# Designing a minibinder for an acyl carrier protein from Actinomycetes

Target sequence: MGHETDDAVVAALVEIVSCVMGIPTDKVRTDASFQNSLNIDSIGMLEVVLGIESRLQVSIPDAEIRRFADGSIEDAATWIRNELRLQGSGSREAPRSDGRGR

Starting binder, 65 residues: PPRYRRRRHVPASALTGPPVEVRTVELDGITYVLARYRVRDRWVYAIYEADGDGEPDKAFVIERQ

All structures and outcomes described here came from computation rather than measurement.

## Strand 1 and the turn after strand 2

Once R7F+I30R was introduced, the predicted interaction with the target strengthened. On binder strand 1, R7 had made a salt bridge with target E47 and a hydrogen bond to the C19 backbone. F7 instead lay against target I16, C19, V20 and E47, a largely nonpolar patch suited to an aromatic ring. Position 30, on strand 3, made no lasting contact either way, so F7 was the likelier cause, although it was not tested alone. This variant became the parent.

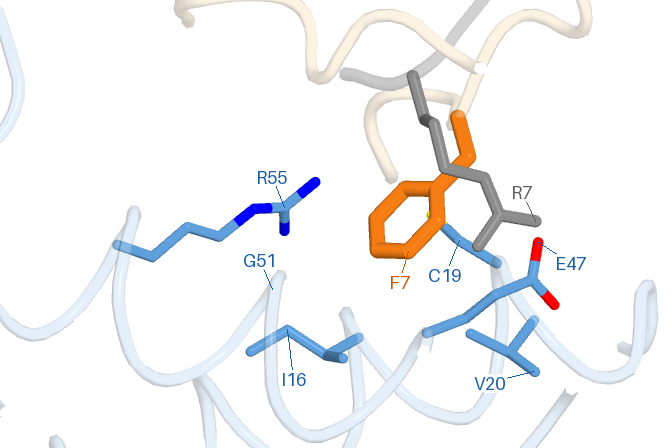
R7F beside target I16, C19, V20 and E47, with the old side chain gray, the new one orange and target residues blue. Dashes in these pictures mark polar contacts in a single prediction; a bond that most other predictions lack is treated as absent in the text.

Computed against the parent, F7R+E21R+W43T was unfavorable for binding. The binder shifted, and the restored R7 found no stable partner. On strand 4, T43 lost the contacts W43 had made with S97 and D98 in the target's tail, while position 21 on strand 2 lost a faint one with G101. The result was consistent with a preference for the ring at position 7.

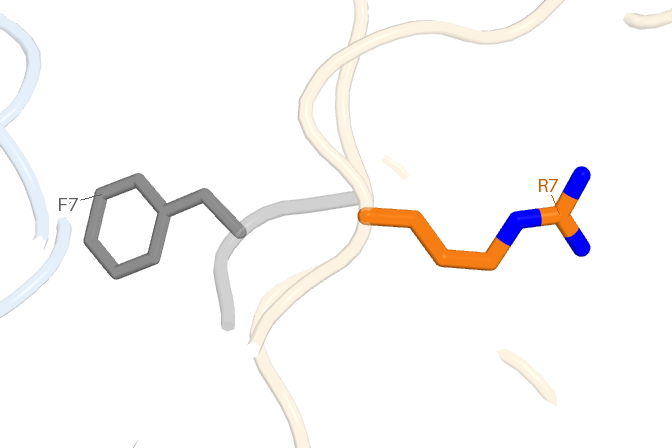
F7R, with the old binder laid onto the new pose and no target residue near enough to draw.

Variant F7Y+L27N had a modelled affinity far below the parent's. Y7 retained only target V20. On strand 2, L27 had nestled among target S42, M45, L46 and R66; N27 bonded to the S42 backbone and still met L46 but left the others, and neighboring binder residues also lost contacts. Both mutations put polar groups against nonpolar surface, so either could have been responsible.

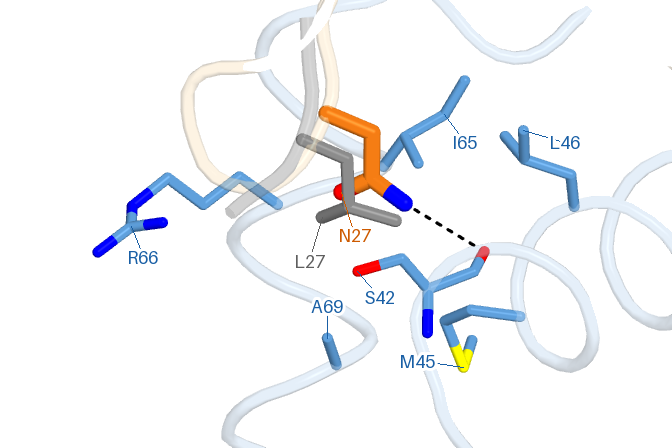
L27N among target S42, M45, L46 and R66.

Predicted affinity for the T24V+D28W+R36M variant went down. In the loop after strand 2, D28 had hydrogen-bonded to target Q35 and S42. W28 bonded to Q35 and D70 and covered more surface, but binder V25 lost target L46 and binder E26 lost its backbone bond to R66. The bulky ring may have unseated the strand. Positions 24 and 36, on strands 2 and 3, only grazed the target before and after.

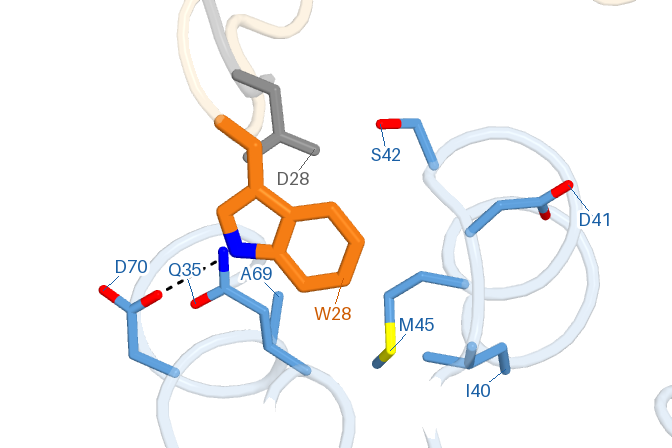
D28W near target Q35, S42, M45 and D70.

## The sheet over the helix bearing target L46 and L50

Once Y4F+I47L was made, the computed interaction was undermined. In the N-terminal loop, F4 exchanged a glancing contact with target C19 for packing against S18, I23 and P24. On strand 4, L47 kept target L46, E47 and L50 and added I43, which binder D57 lost. These contacts did not explain the decline.

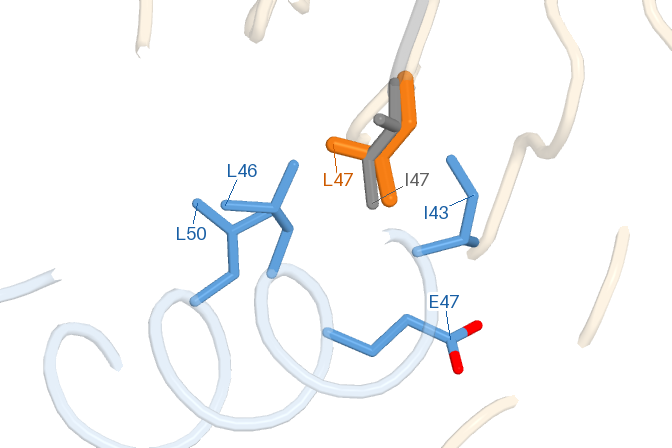
I47L facing target I43, L46, E47 and L50.

The predicted affinity conferred by Y45A roughly equalled that of the parent, which was retained. Removing this strand 4 ring left little contact with target L50. The binder shifted, its R36 gaining a salt bridge to target E53 as its V25 left L46. The tyrosine appeared dispensable, perhaps because the new arrangement compensated.

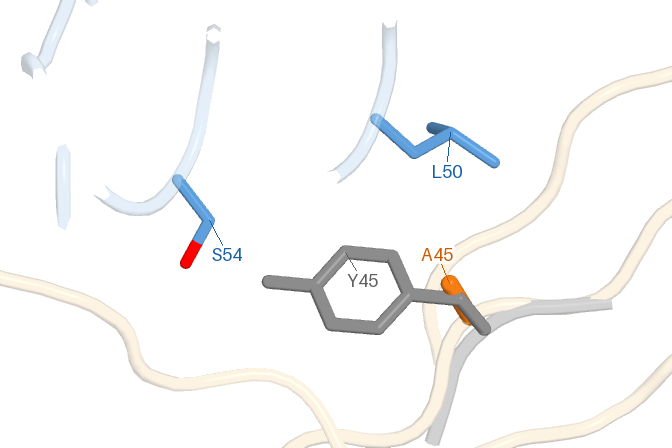
Y45A near target L50 and S54.

Once E21R+W43R+I62E was introduced, the modelled interaction persisted essentially unaltered, and the parent stayed. Binder R21 and R43 had no firm hold on the target's tail. On strand 5, E62 replaced the light contacts of I62 with a hydrogen bond to target S54. Unless that bond offset the loss, the tail mattered little, which would point to F7R as the main liability in F7R+E21R+W43T.

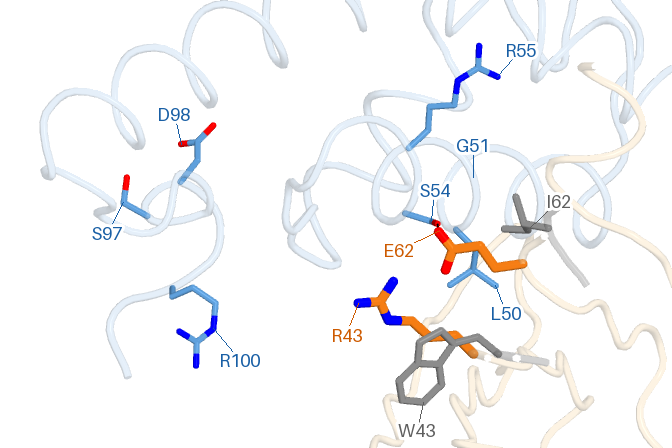
W43R and I62E, with target S54, R55, S97 and D98.

Computed against the parent, D28N+L34V was neutral for binding and was not kept. N28 preserved the hydrogen bonds to target Q35 and S42, suggesting that they needed no negative charge. On strand 3, the smaller V34 still reached target L46 and L50, as L34 had.

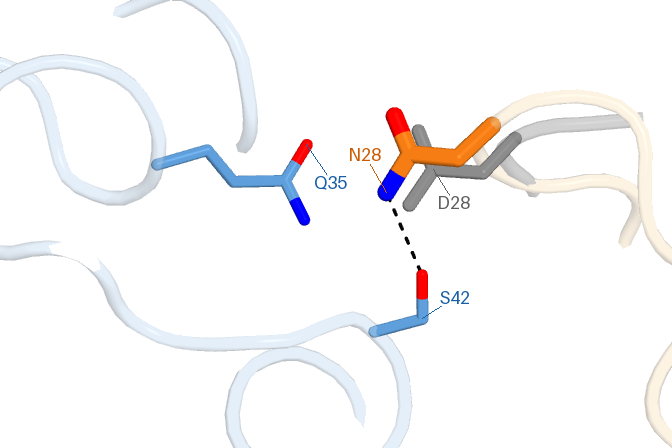
D28N beside target Q35 and S42.

## Strand 2 and the edges of the site

Variant V25Y+F60E fell far below the parent in predicted affinity. Binder V25, on strand 2, had rested against target L46 and I65, and F60, on strand 5, against E47 and L50. The variant could not be placed reliably, so its contacts were unknown. Tyrosine may have crowded a small hydrophobic site, and glutamate may have been repelled by target E47.

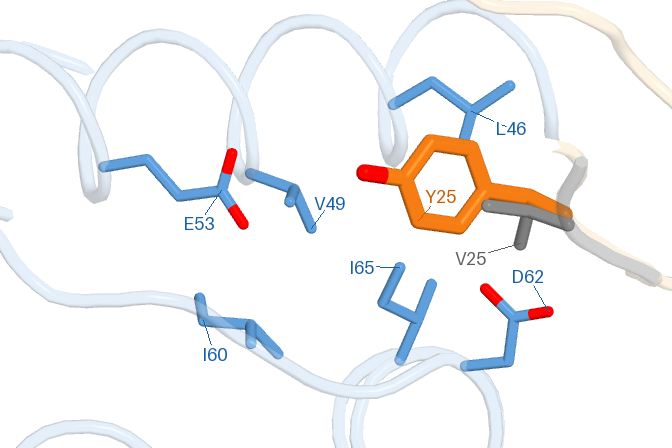
V25Y with target L46, V49 and I65.

Predicted affinity for the E21L variant dropped. Binder E21 had only brushed target G101, and L21 made no consistent contact, while binder I62 settled against target L50. These small differences offered no clear reason for the loss.

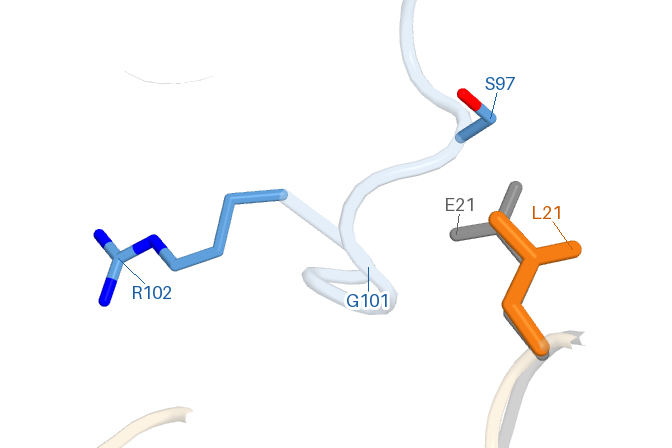
E21L near target S97, G101 and R102.

Once R23N+V25H+K58F was made, the modelled interaction was severely undermined, and no dependable binding arrangement emerged. On strand 2, R23 had formed a salt bridge with target E53 and a hydrogen bond to the I60 backbone; asparagine is uncharged and much shorter. On strand 5, K58 had lain along target I43 and E47. Blame could not be divided, but V25 had again been replaced by a larger, more polar ring.

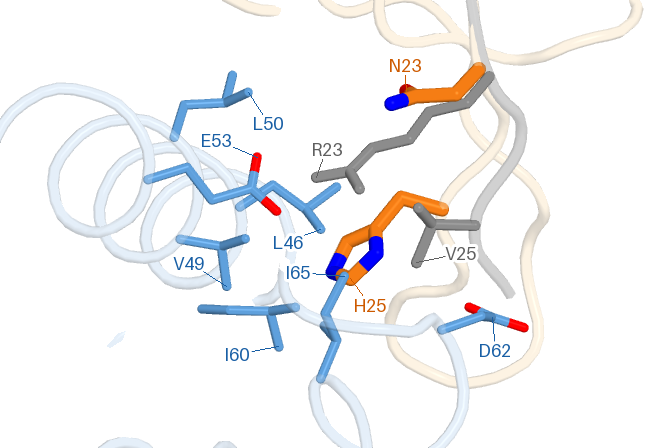
R23N and V25H, laid onto the earlier pose, near target L46, E53, I60 and I65.

The computed affinity conferred by R6M+E26R+I62M was about that of the parent, so these mutations were dropped. On strand 1, M6 reached target I16, C19 and R55, where R6 had just skimmed C19, and M62 packed against target G51 and S54. On strand 2, however, R26 lacked the backbone bond of E26 to target R66, and binder V25 lost L46. Gains and losses may have cancelled.

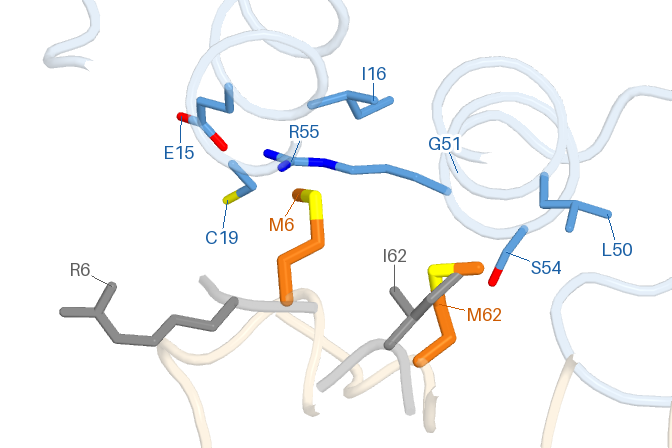
I62M and R6M, with target I16, C19, G51, S54 and R55.

Once E21G was introduced, the predicted interaction strengthened, and this variant became the parent. Removing the side chain ended the faint contact with target G101 and created no new one. As with E21L, the contacts did not account for the outcome.

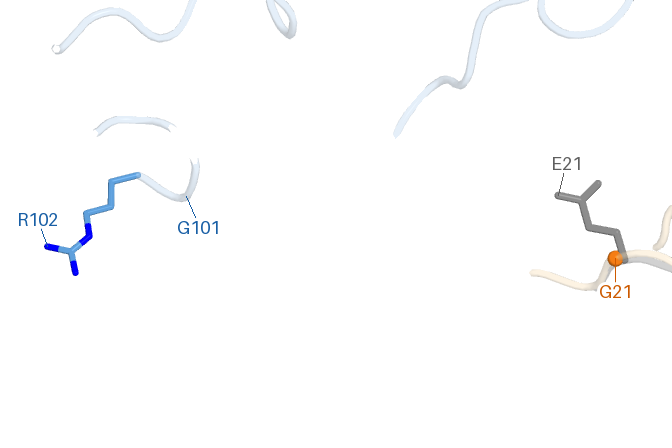
E21G near target G101 and R102.

## The flanking strands and the target's helices

Computed against the new parent, R3H+R6A+F60L was unfavorable for binding. Binder position 3, in the N-terminal loop, remained unengaged, and A6 skimmed target C19 as R6 had. L60 kept target E47 but lost L50, suggesting that the reach of the phenylalanine ring had been useful.

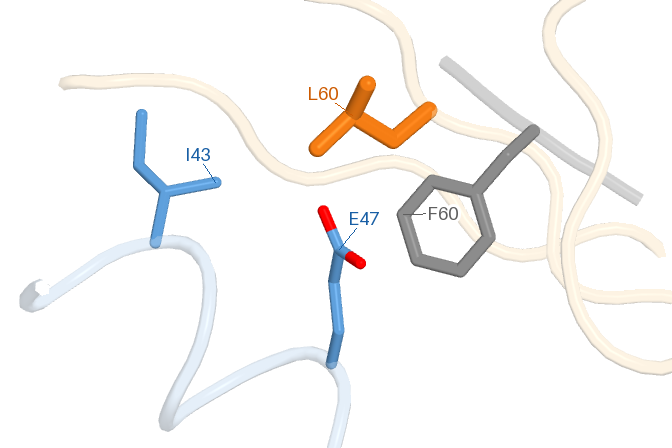
F60L, with the old binder laid onto the new pose, near target I43 and E47.

Variant E26H+Y32F+Q65L approximately matched the parent in modelled affinity and was not carried forward. H26 kept the backbone bond to target R66, an interaction that does not directly use the side chain. On strand 3, F32 covered target S42, I43 and L46 as Y32 had, so the hydroxyl seemed unnecessary. The binder's C-terminal residue stayed out of contact.

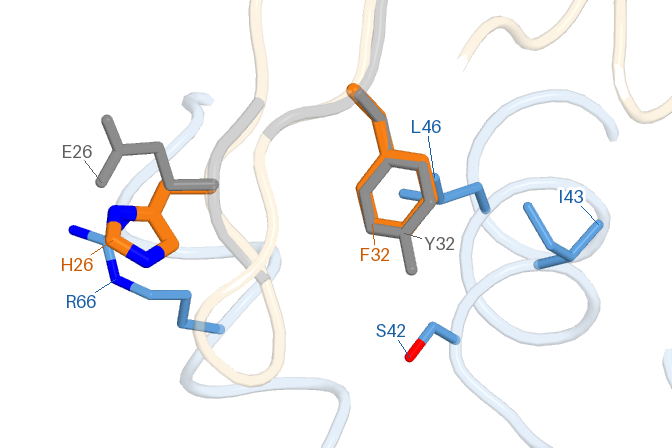
Y32F and E26H, with target S42, I43, L46 and R66.

Predicted affinity for the R5M+G21E+D57L variant went up, making it the parent. On strand 1, R5 had hardly reached target C19, whereas M5 packed against E15, I16, G51 and R55 and made a backbone hydrogen bond to E15. A flexible, uncharged side chain plausibly fitted better beside target R55. On strand 5, L57 offered target I43 a nonpolar partner in place of aspartate, while the restored E21 made no lasting contact. The gain belonged to the combination, and came even though binder R64 approached the like-charged target R55 and binder Y32 and I47 lost target I43.

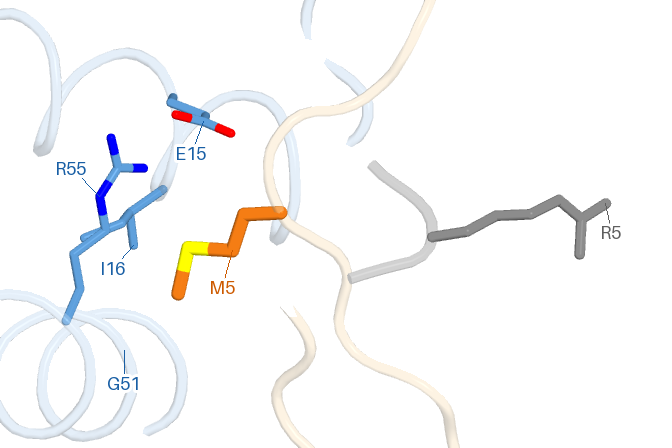
R5M, with the old binder laid onto the new pose, among target E15, I16, G51 and R55.

Once I62V was made, the computed interaction was preserved at about the parent's level, and the mutation was not kept. Binder I62 had grazed target L50, G51 and S54; V62 packed against S54. This peripheral position seemed tolerant of a smaller side chain.

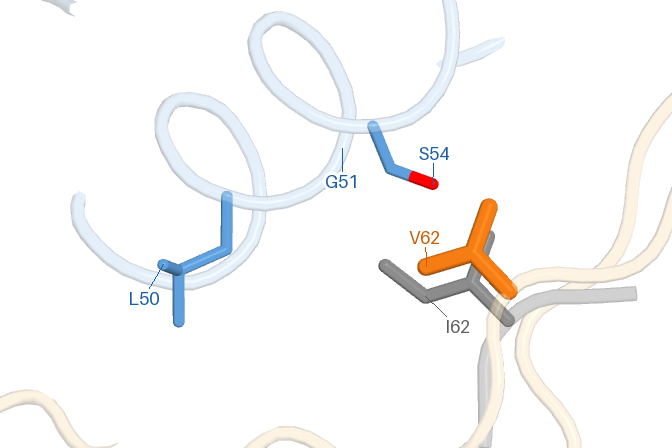
I62V near target L50, G51 and S54.

## The interface as a whole

The best design carried R5M+R7F+I30R+D57L, with position 21 back at glutamate. Its predicted binding was far better than that of the starting design, and its interface was modelled with confidence.

Final sequence: PPRYMRFRHVPASALTGPPVEVRTVELDGRTYVLARYRVRDRWVYAIYEADGDGEPLKAFVIERQ

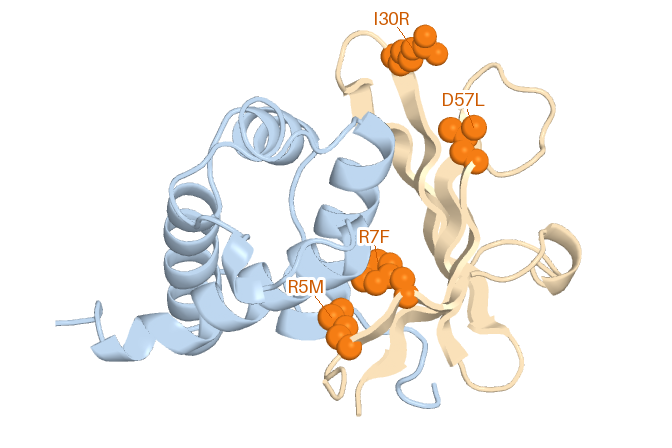
The final complex, with the target pale blue, the binder pale orange and side chains that differ from the start as orange spheres.

The predictions favored a nonpolar sheet laid across the target's helices. Binder V25, L27, Y32, L34, I47 and F60 covered the surface around target L46 and L50, with L57 and K58 against I43. On strand 1, the preferred designs placed phenylalanine at position 7, against target C19, V20 and E47, and methionine at position 5, between I16 and R55.

Polar contacts lined this core: binder R23 paired with target E53, the backbone of binder residue 26 bonded to R66, and a small hydrogen-bonding residue at 28, aspartate or asparagine, met Q35 and S42. Binder positions 32, 34, 45 and 62 accepted the substitutions tried, and contacts with the target's tail appeared expendable.

The changes to avoid, judged mostly from combined mutations, were polar residues at binder positions 7 and 27, larger polar rings at 25, tryptophan at 28, a shorter or acidic side chain at 60, and loss of the arginine at 23. Extra contacts alone did not ensure better predicted binding, particularly when strand 2 lost its hold on target L46 and R66.